Scientist: The target is 3-dehydroquinate dehydratase from Streptomyces coelicolor: PRSLANAPIMILNGPNLNLLGQRQPEIYGSDTLADVEALCVKAAAAHGGTVDFRQSNHEGELVDWIHEARLNHCGIVINPAAYSHTSVAILDALNTCDGLPVVEVHISNIHQREPFRHHSYVSQRADGVVAGCGVQGYVFGVERIAALAGAGSARA

The starting minibinder is: SDSEKRPRIFKAEGDISDEIKDFLREHKDRIKRVYAYYNEKMGRPAVYVKVGHIYHLISLASKKLLEKLKKFLAELGIKVED

Predicted structure:
């Protein structure tokens, strides 16, 4: 099995996150996706690891990248954005990643928002969910992957 | 199994090795982002170099080595972000 010492953490960002910092700062804050990338690099570095950081508006591309992570990465931190609430395709892709730690991240507290945001397909597979912690949630996600991959076991 | 799929992790203890310099020269036209920062948990400065989608790590024993590496990167035309 791959570990943080020899494989990166895949960090996936769904639709519209390329505009982070430009829209709805009262909900998402002023940090850009580049700021999030820097936070993830720094968080992984604290554990001697590295990251593979990507964003797409395209569901199929996120699926393909999950398949890459299945073979080459030590874990996934995923902010699926809107696809959290709609994408069986992403859920099914994550389900192919037997044994791979997955942490789902939401910048806002989706449970305080519209009812259609309260359910996430991704949560059915994710080993953990971080919601409402701002961009810091990605740091928590990276640290959780590091613990799960670095400890050699995800057993609870 | 090429550099785009596996992170490289370098440690620079006394000087910036030829291995590190050769890696940077080899990839200079493909380097997308470079971050430098001080890792307080590990007590070491670090440089992360993005080639393709993967960040490669150069762990440095001192801030003096960090400044030396920054000068080498500048000679290659590579801007370091903080």
């Amino acid at each position: 099995p791959r570990s943080l010492a020899n494989a990166p953490i895949m960090i996936l960002n769904g639709p519209n996150l390329n505009l982070l910092g430009q829209r709805q700062p009262e909900i998402y804050g002023s940090d850009t996706l580049a700021d999030v990338e820097a936070l993830c690099v720094k968080a992984a570095a604290a554990h001697g690891g590295t990251v593979d950081f990507r964003q797409s508006n395209h569901e199929g591309e996120l699926v393909d990248w999950i398949h890459e992570a299945r073979l080459n990465h030590c874990g996934i931190v995923i902010n699926p954005a809107a696809y959290s609430h709609t994408s069986v395709a992403i859920l099914d892709a994550l389900n192919t990643c037997d044994g791979l730690p997955v942490v789902e991240v939401h910048i806002s507290n989706i449970h305080q928002r519209e009812p259609f945001r309260h359910h996430s397909y991704v949560s059915q597979r994710a080993d953990g969910v971080v919601a409402g912690c701002g961009v810091q949630g990605y740091v928590f996600g990276v640290e959780r992957i590091a613990a799960l991959a670095g400890a050699g076991s995800a057993r609870a | 199994s090429d550099s785009e799929k596996r992170p490289r992790i370098f440690k620079a203890e006394g000087d910036i090795s030829d291995e590190i310099k050769d890696f940077l020269r080899e990839h200079k036209d493909r380097i997308k982002r470079v971050y430098a920062y001080y890792n307080e948990k590990m007590g070491r400065p670090a440089v992360y170099v993005k080639v393709g989608h993967i960040y490669h790590l150069i762990s440095l024993a001192s801030k003096k080595l960090l400044e030396k590496l920054k000068k080498f990167l500048a000679e290659l035309g590579i801007k370091v972000e903080d």

All structures here, and all gains or losses in binding, are computed rather than measured.

The first variant is P7Y/Y35R/Y37W/Y55W. The starting binder cannot be placed reliably, so the old residues' contacts are unknown. What is the predicted verdict?

Colleague: Unfavourable; predicted binding goes down. This variant has no reliable placement either, so contacts cannot explain the drop.

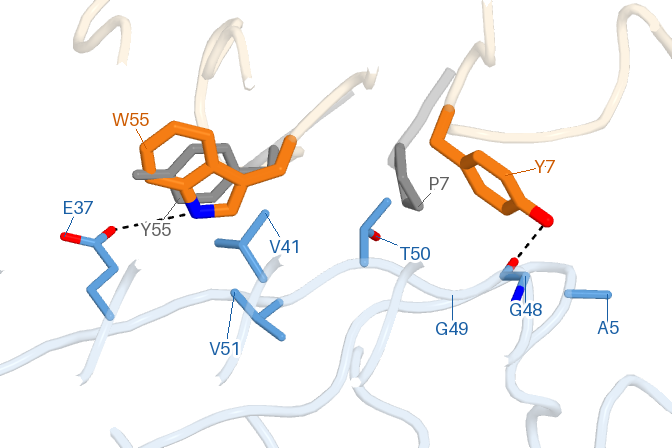
Y55W and P7Y, with old side chains gray, new ones orange and target residues blue, including Ala5, Glu37, Val41 and Thr50. Throughout, dashed lines are the polar contacts of just the one model drawn; a bond that most other predictions lack is treated as absent in the text.

Scientist: M42K changes a binder loop methionine, its contacts also unknown. Where does this variant stand against the start?

Colleague: Behind it, as predicted binding goes. A hydrophobic side chain becomes charged, but the pose remains uncertain and so does the cause.

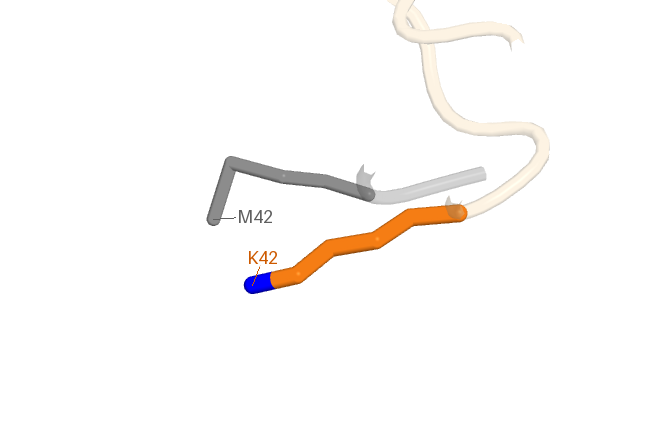
M42K, with the old binder laid onto the new pose and no target residue close enough to draw.

Scientist: I9H/Y35W/Y37D/H53Q changes three strand residues and a loop residue, again without known partners. Is it predicted to be a better binder?

Colleague: No, they're on par in the predictions, so the start stays. There is now a pose, though. Binder His9 hydrogen-bonds to the backbone of target Gly48, Trp35 rests on target Ala38 and Val41, Asp37 forms a salt bridge with target Lys42, and Gln53 meets target Asp52.

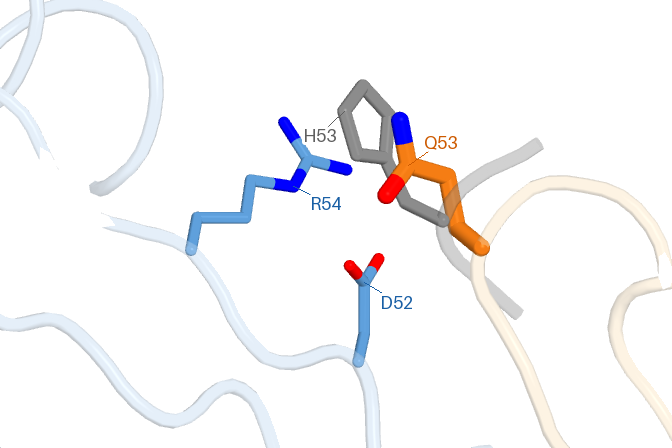
H53Q beside target Asp52 and Arg54.

Scientist: P7V replaces a binder loop proline with no established contacts. Does the modelled variant hold on as well as before?

Colleague: Yes, and it is predicted to hold far better, becoming the best design so far. Binder Val7 nestles against Ala7 and Pro8 in a target loop. Its compact hydrophobic side chain probably suits that nonpolar patch, and removing proline may also free the backbone.

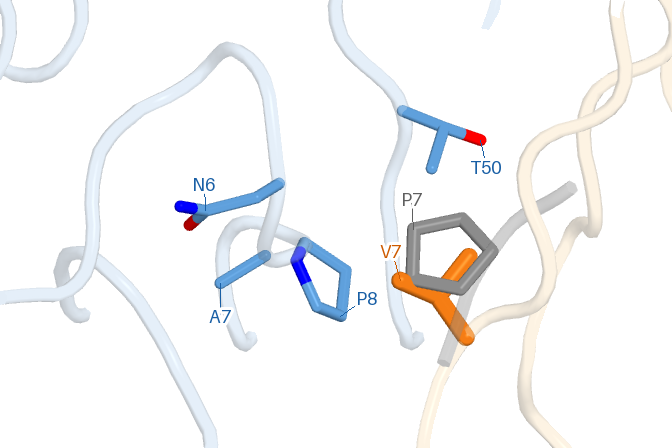
P7V with target Asn6, Ala7, Pro8 and Thr50.

Scientist: With P7V carried forward, R6N changes a binder loop arginine that grazes target Asn72. How does it fare?

Colleague: About equally in the predictions, and it is not kept. The asparagine also grazes target Asn72, suggesting a peripheral position, although binder Val7 loses touch with target Ala7.

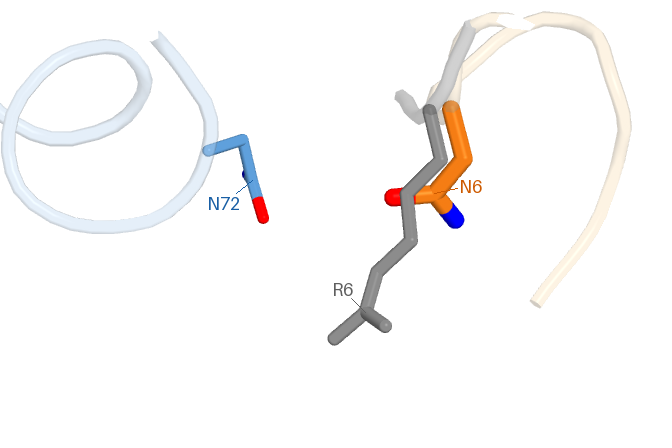
R6N near target Asn72.

Scientist: Next is Y37F/M42A/I54L/Y55W. Binder Tyr37 lies on the target helix at Val41, Lys42 and Ala45. Binder Met42 has no steady partner, and Ile54 touches target Asp52. Binder Tyr55 hydrogen-bonds with target Glu37, Thr50 and Val51 and leans on target Val41. Your verdict?

Colleague: Very unfavourable; predicted binding falls sharply. Binder Phe37 loses target Val41, but Leu54 adds target Pro8 and Trp55 keeps the tyrosine's partners. These contacts do not explain so large a fall, and no single edit can be blamed.

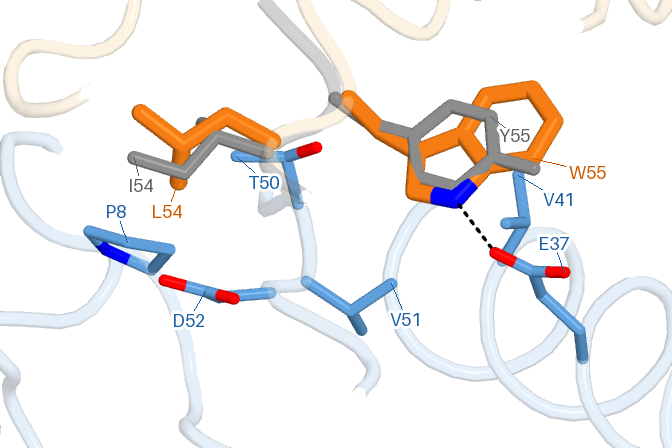
Y55W and I54L with target Pro8, Glu37, Val41, Val51 and Asp52.

Scientist: K41G removes a binder loop lysine with no lasting target contact. Where does it stand against the best design so far?

Colleague: Level in predicted binding, so it is set aside. Binder Gly41 skims the target around Ala46 to Gly48, and binder Asn39 gains a hydrogen bond to the backbone of target Gly48. These additions apparently count for little.

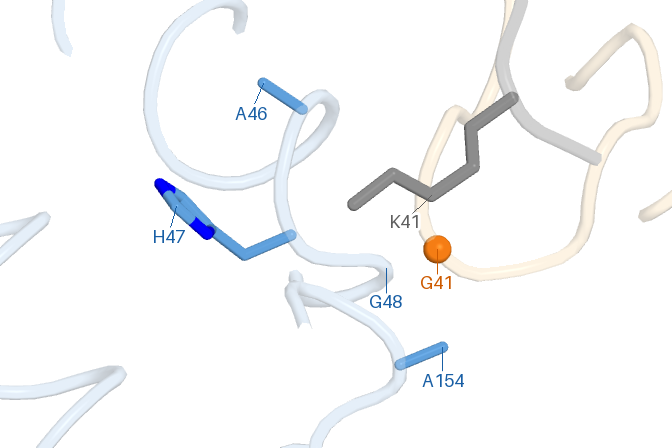
K41G, with the old binder laid onto the new pose, near target Ala46, His47, Gly48 and Ala154.

Scientist: In Y35L/Y37F/K41G/K71E, binder Tyr35 only brushes target Ala38 and Val41, Tyr37 covers target Val41, Lys42 and Ala45, and neither replaced lysine has a steady partner. Is this variant expected to bind better?

Colleague: Yes, it's predicted to be the better binder, and all four edits carry forward. Binder Leu35 settles onto target Ala38 and Val41, Phe37 keeps the tyrosine's partners, and Arg33 gains a hydrogen bond to the backbone of target Ala34. Binder Gly41 hardly reaches the target, and Glu71 has no steady contact. Hydrophobic side chains on the binder's second strand may fit the target helix more closely, but no edit earns the credit alone.

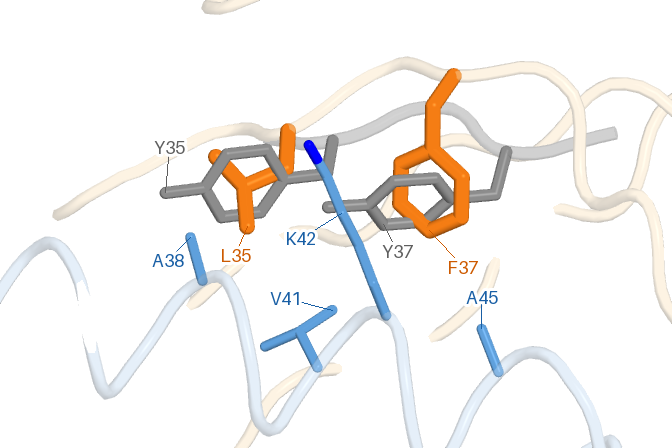
Y37F and Y35L with target Ala38, Val41, Lys42 and Ala45.

Scientist: I54L changes an isoleucine on the binder's fourth strand, against target Asp52. Does the modelled variant still hold on as well?

Colleague: Yes, just as well by prediction, so the isoleucine stays. Binder Leu54 touches target Asp52 and Pro8, while Tyr55 loses its packing against target Val51. Either of these similar side chains seems to fit.

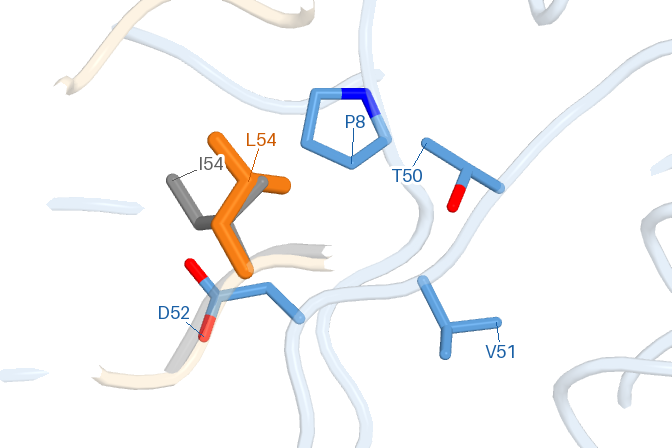
I54L with target Pro8, Thr50, Val51 and Asp52.

Scientist: Now R33F/L35Y/N39Y/Y55L. Binder Arg33 hydrogen-bonds to target Ala34 and pairs with target Glu37, while Leu35 covers target Ala38 and Val41. Binder Asn39 hydrogen-bonds to the backbone of target Ala45, and Tyr55 spans target Glu37, Val41 and Val51. How does it fare?

Colleague: Far worse in the predictions, with no dependable pose left. Removing several polar side chains that anchor the binder along the target helix is a likely cause, though their effects cannot be separated.

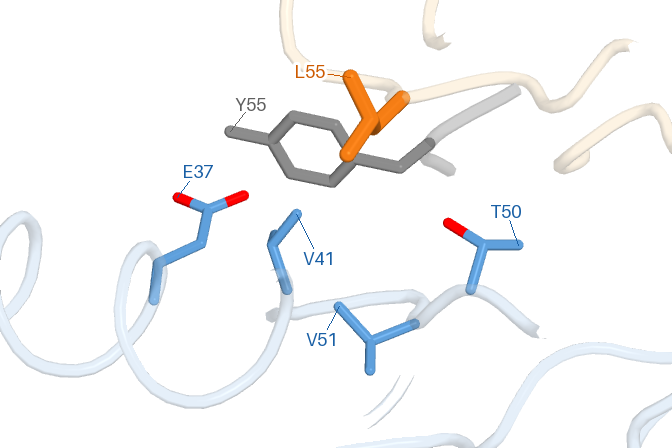
Y55L with target Glu37, Val41, Thr50 and Val51.

Scientist: Y48I alters the binder's third strand. The tyrosine touches target Val41, Ala45 and Thr50 and hydrogen-bonds to the backbone of target Gly49. What verdict would you give?

Colleague: Strongly unfavourable; computed binding drops a long way. Binder Ile48 retains only target Val41, and binder Phe37 loses its contact with that residue. Isoleucine branches close to the backbone, and that shape may disturb the neighbouring packing.

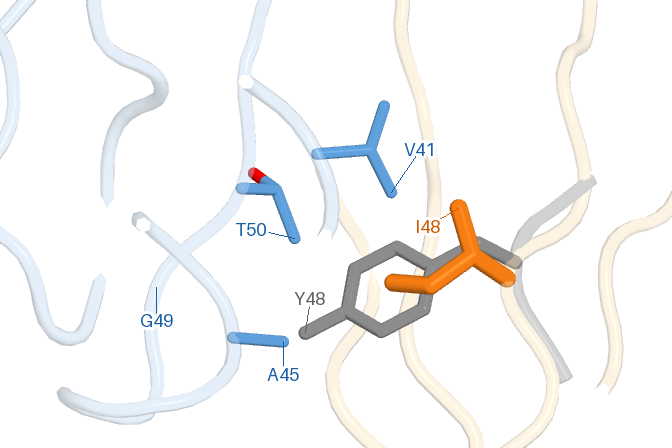
Y48I with target Val41, Ala45, Gly49 and Thr50.

Scientist: I54R puts a positive charge where the binder's isoleucine meets target Asp52. Where does this variant stand?

Colleague: Slightly behind the best design so far, by prediction. Binder Arg54 forms salt bridges with target Asp52 and Glu68, but sits near the target's own Arg54. Binder Arg33 also loses its bridge to target Glu37. Repulsion and that loss may outweigh the new pairs.

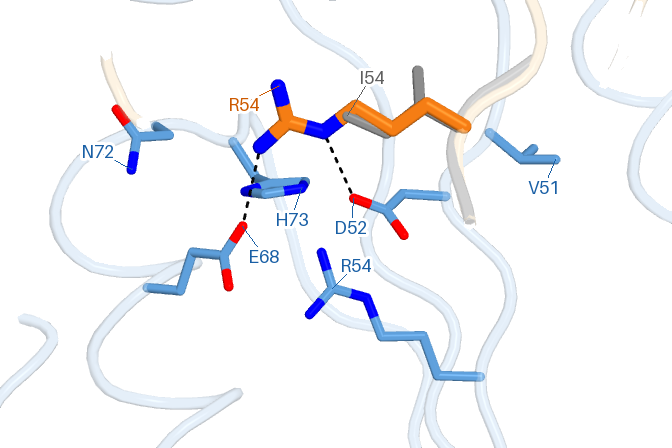
I54R with target residues including Asp52, Arg54 and Glu68.

Scientist: For E13N/M42K/Y48E/L57P, binder Glu13 has no steady partner, Met42 now rests on target Gly48, Tyr48 contacts target Val41, Ala45, Gly49 and Thr50, and Leu57 grazes target Gly48 and Thr50. Is this a better binder in the predictions?

Colleague: No, it's predicted to be much poorer, and it cannot be placed with confidence. A charge facing a nonpolar patch and a proline inside a strand are both plausible causes, but neither is isolated.

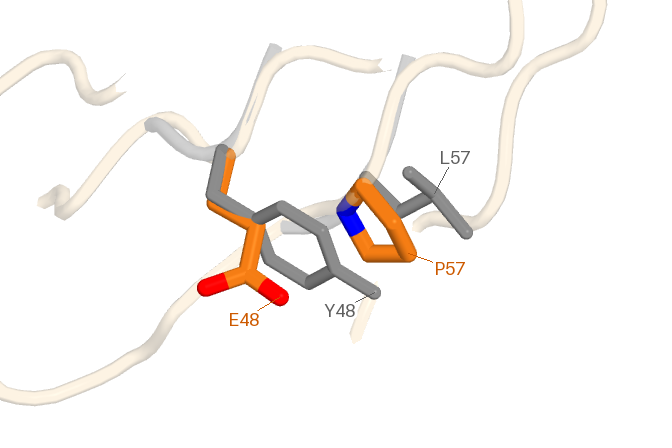
Y48E and L57P, with the old binder laid onto the new pose and no target residue near enough to draw.

Scientist: A61S changes a binder loop alanine with no stable target contact. Is it expected to hold on as well as before?

Colleague: Yes, just as well in the model, and it is not adopted. The serine finds no steady partner either, which probably explains the indifference.

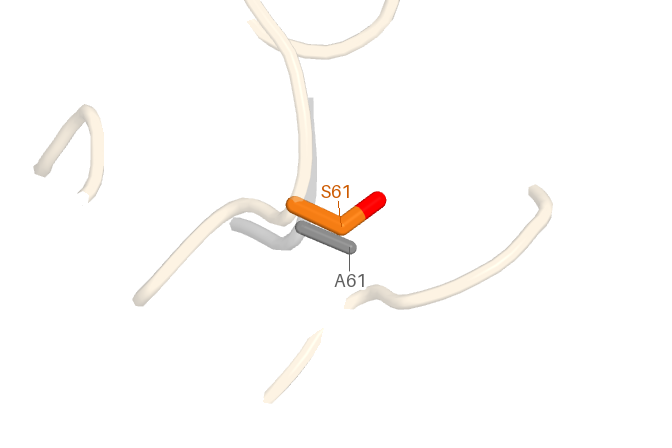
A61S, with no target residue close enough to show.

Scientist: R33M replaces the binder arginine that lies against target Ala34, hydrogen-bonds to its backbone and forms a salt bridge with target Glu37. How does it fare?

Colleague: It is predicted to fare far worse. Binder Met33 makes no lasting contact, Leu35 comes away from target Ala38 and Val41, and Phe37 loses target Val41. The arginine's charge and hydrogen bonding probably keep this strand seated on the target helix.

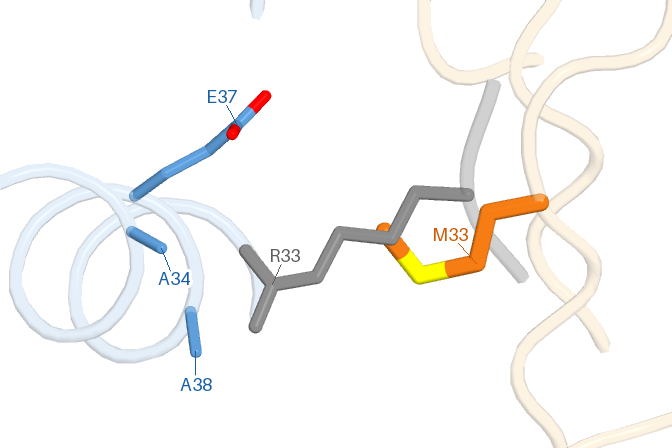
R33M with target Ala34, Glu37 and Ala38.

Scientist: Consider V7Q/F37W/Y55H/L57H. Binder Val7 touches target Ala7, Pro8 and Thr50, and Phe37 covers target Val41, Lys42 and Ala45. Binder Tyr55 spans target Glu37, Val41 and Val51, while Leu57 brushes target Gly48 and Thr50. The verdict?

Colleague: Unfavourable; predicted binding goes down. Binder Gln7 loses target Pro8, His55 keeps the hydrogen bonds but loses packing against target Val51, and His57 has no steady contact. Binder Trp37 retains the same partners. Reduced hydrophobic contact may be responsible, with no one edit singled out.

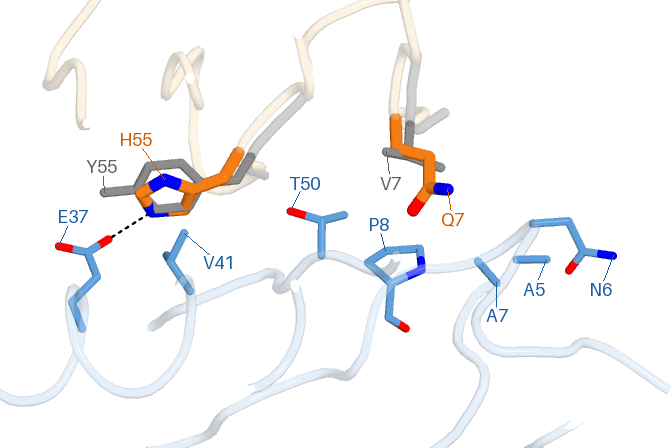
Y55H and V7Q with target residues including Ala7, Pro8, Glu37, Val41 and Thr50.

Scientist: H53N changes a binder loop histidine that lies against target Arg54 and shares a backbone hydrogen bond with target Phe53. Where does it stand?

Colleague: Level with the best design so far in the predictions, so the histidine stays. Asparagine preserves both contacts, probably in part because a bond between backbones depends little on the side chain.

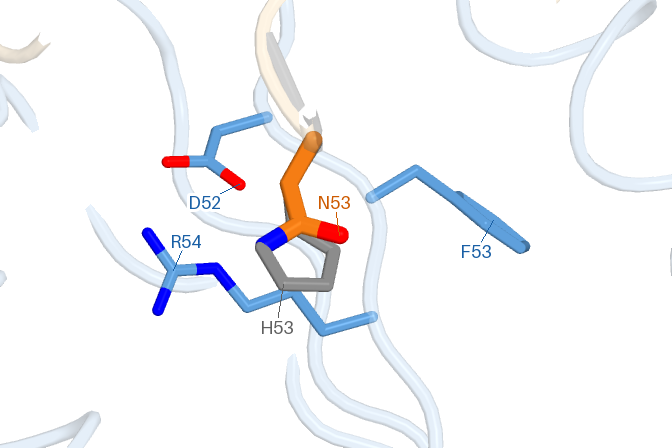
H53N with target Asp52, Phe53 and Arg54.

Scientist: Y48A removes the binder ring that contacts target Val41, Ala45 and Thr50, along with its hydrogen bond to target Gly49. Is this variant predicted to bind better?

Colleague: Yes, it's the better binder by prediction, and the edit is kept. Binder Ala48 scarcely reaches target Val41, but Leu57 now rests on target Ala45 and the backbone of binder Tyr55 regains a hydrogen bond to target Thr50. Alanine may let its neighbours settle closer, whereas isoleucine may give up the tyrosine's contacts while still getting in the way.

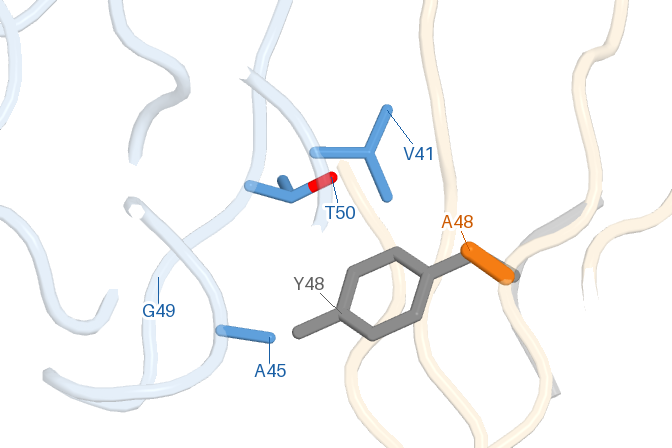
Y48A with target Val41, Ala45, Gly49 and Thr50.

Scientist: Which design ranks highest overall?

Colleague: The one carrying P7V/Y35L/Y37F/K41G/Y48A/K71E. It is predicted to bind far better than the start, with a confidently modelled interface: SDSEKRVRIFKAEGDISDEIKDFLREHKDRIKRVLAFYNEGMGRPAVAVKVGHIYHLISLASKKLLEKLKEFLAELGIKVED

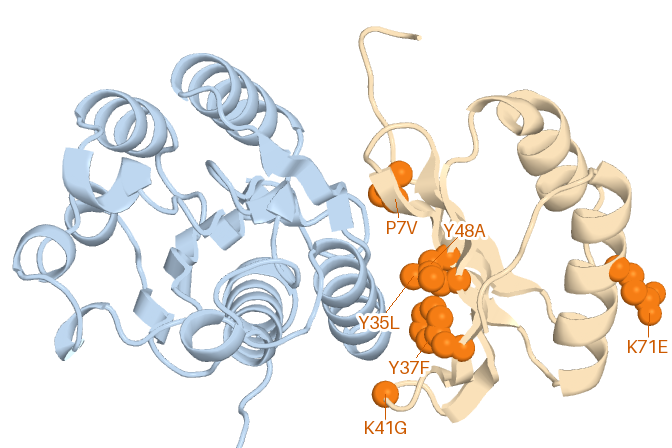
The whole final complex, with the target pale blue, the binder pale orange and side chains that differ from the start as orange spheres.

Scientist: So what does this target want from a binder?

Colleague: The predictions favour a sheet laid along the target helix, hydrophobic in the middle and polar at the ends. Binder Leu35 and Phe37 cover target Ala38, Val41, Lys42 and Ala45. At one end, binder Arg33 and Lys50 pair with target Glu37; at the other, binder Asn39 hydrogen-bonds to the backbone of target Ala45.

Alongside, binder His53 and Tyr55 make backbone bonds to the target strand at Phe53 and Val51, and the tyrosine also reaches target Glu37 and Val41. Single edits support a compact hydrophobic valine at binder position 7, arginine at 33 and a small alanine at 48. Binder position 53 tolerates asparagine, and 54 tolerates leucine.

The predictions argue against proline at binder position 7, methionine at 33, isoleucine at 48 and, mildly, arginine at 54. Every variant replacing binder Tyr55 also ranks lower, though always with other edits present. Overall, they favour side chains that let the whole sheet sit closely over those that merely add contacts of their own.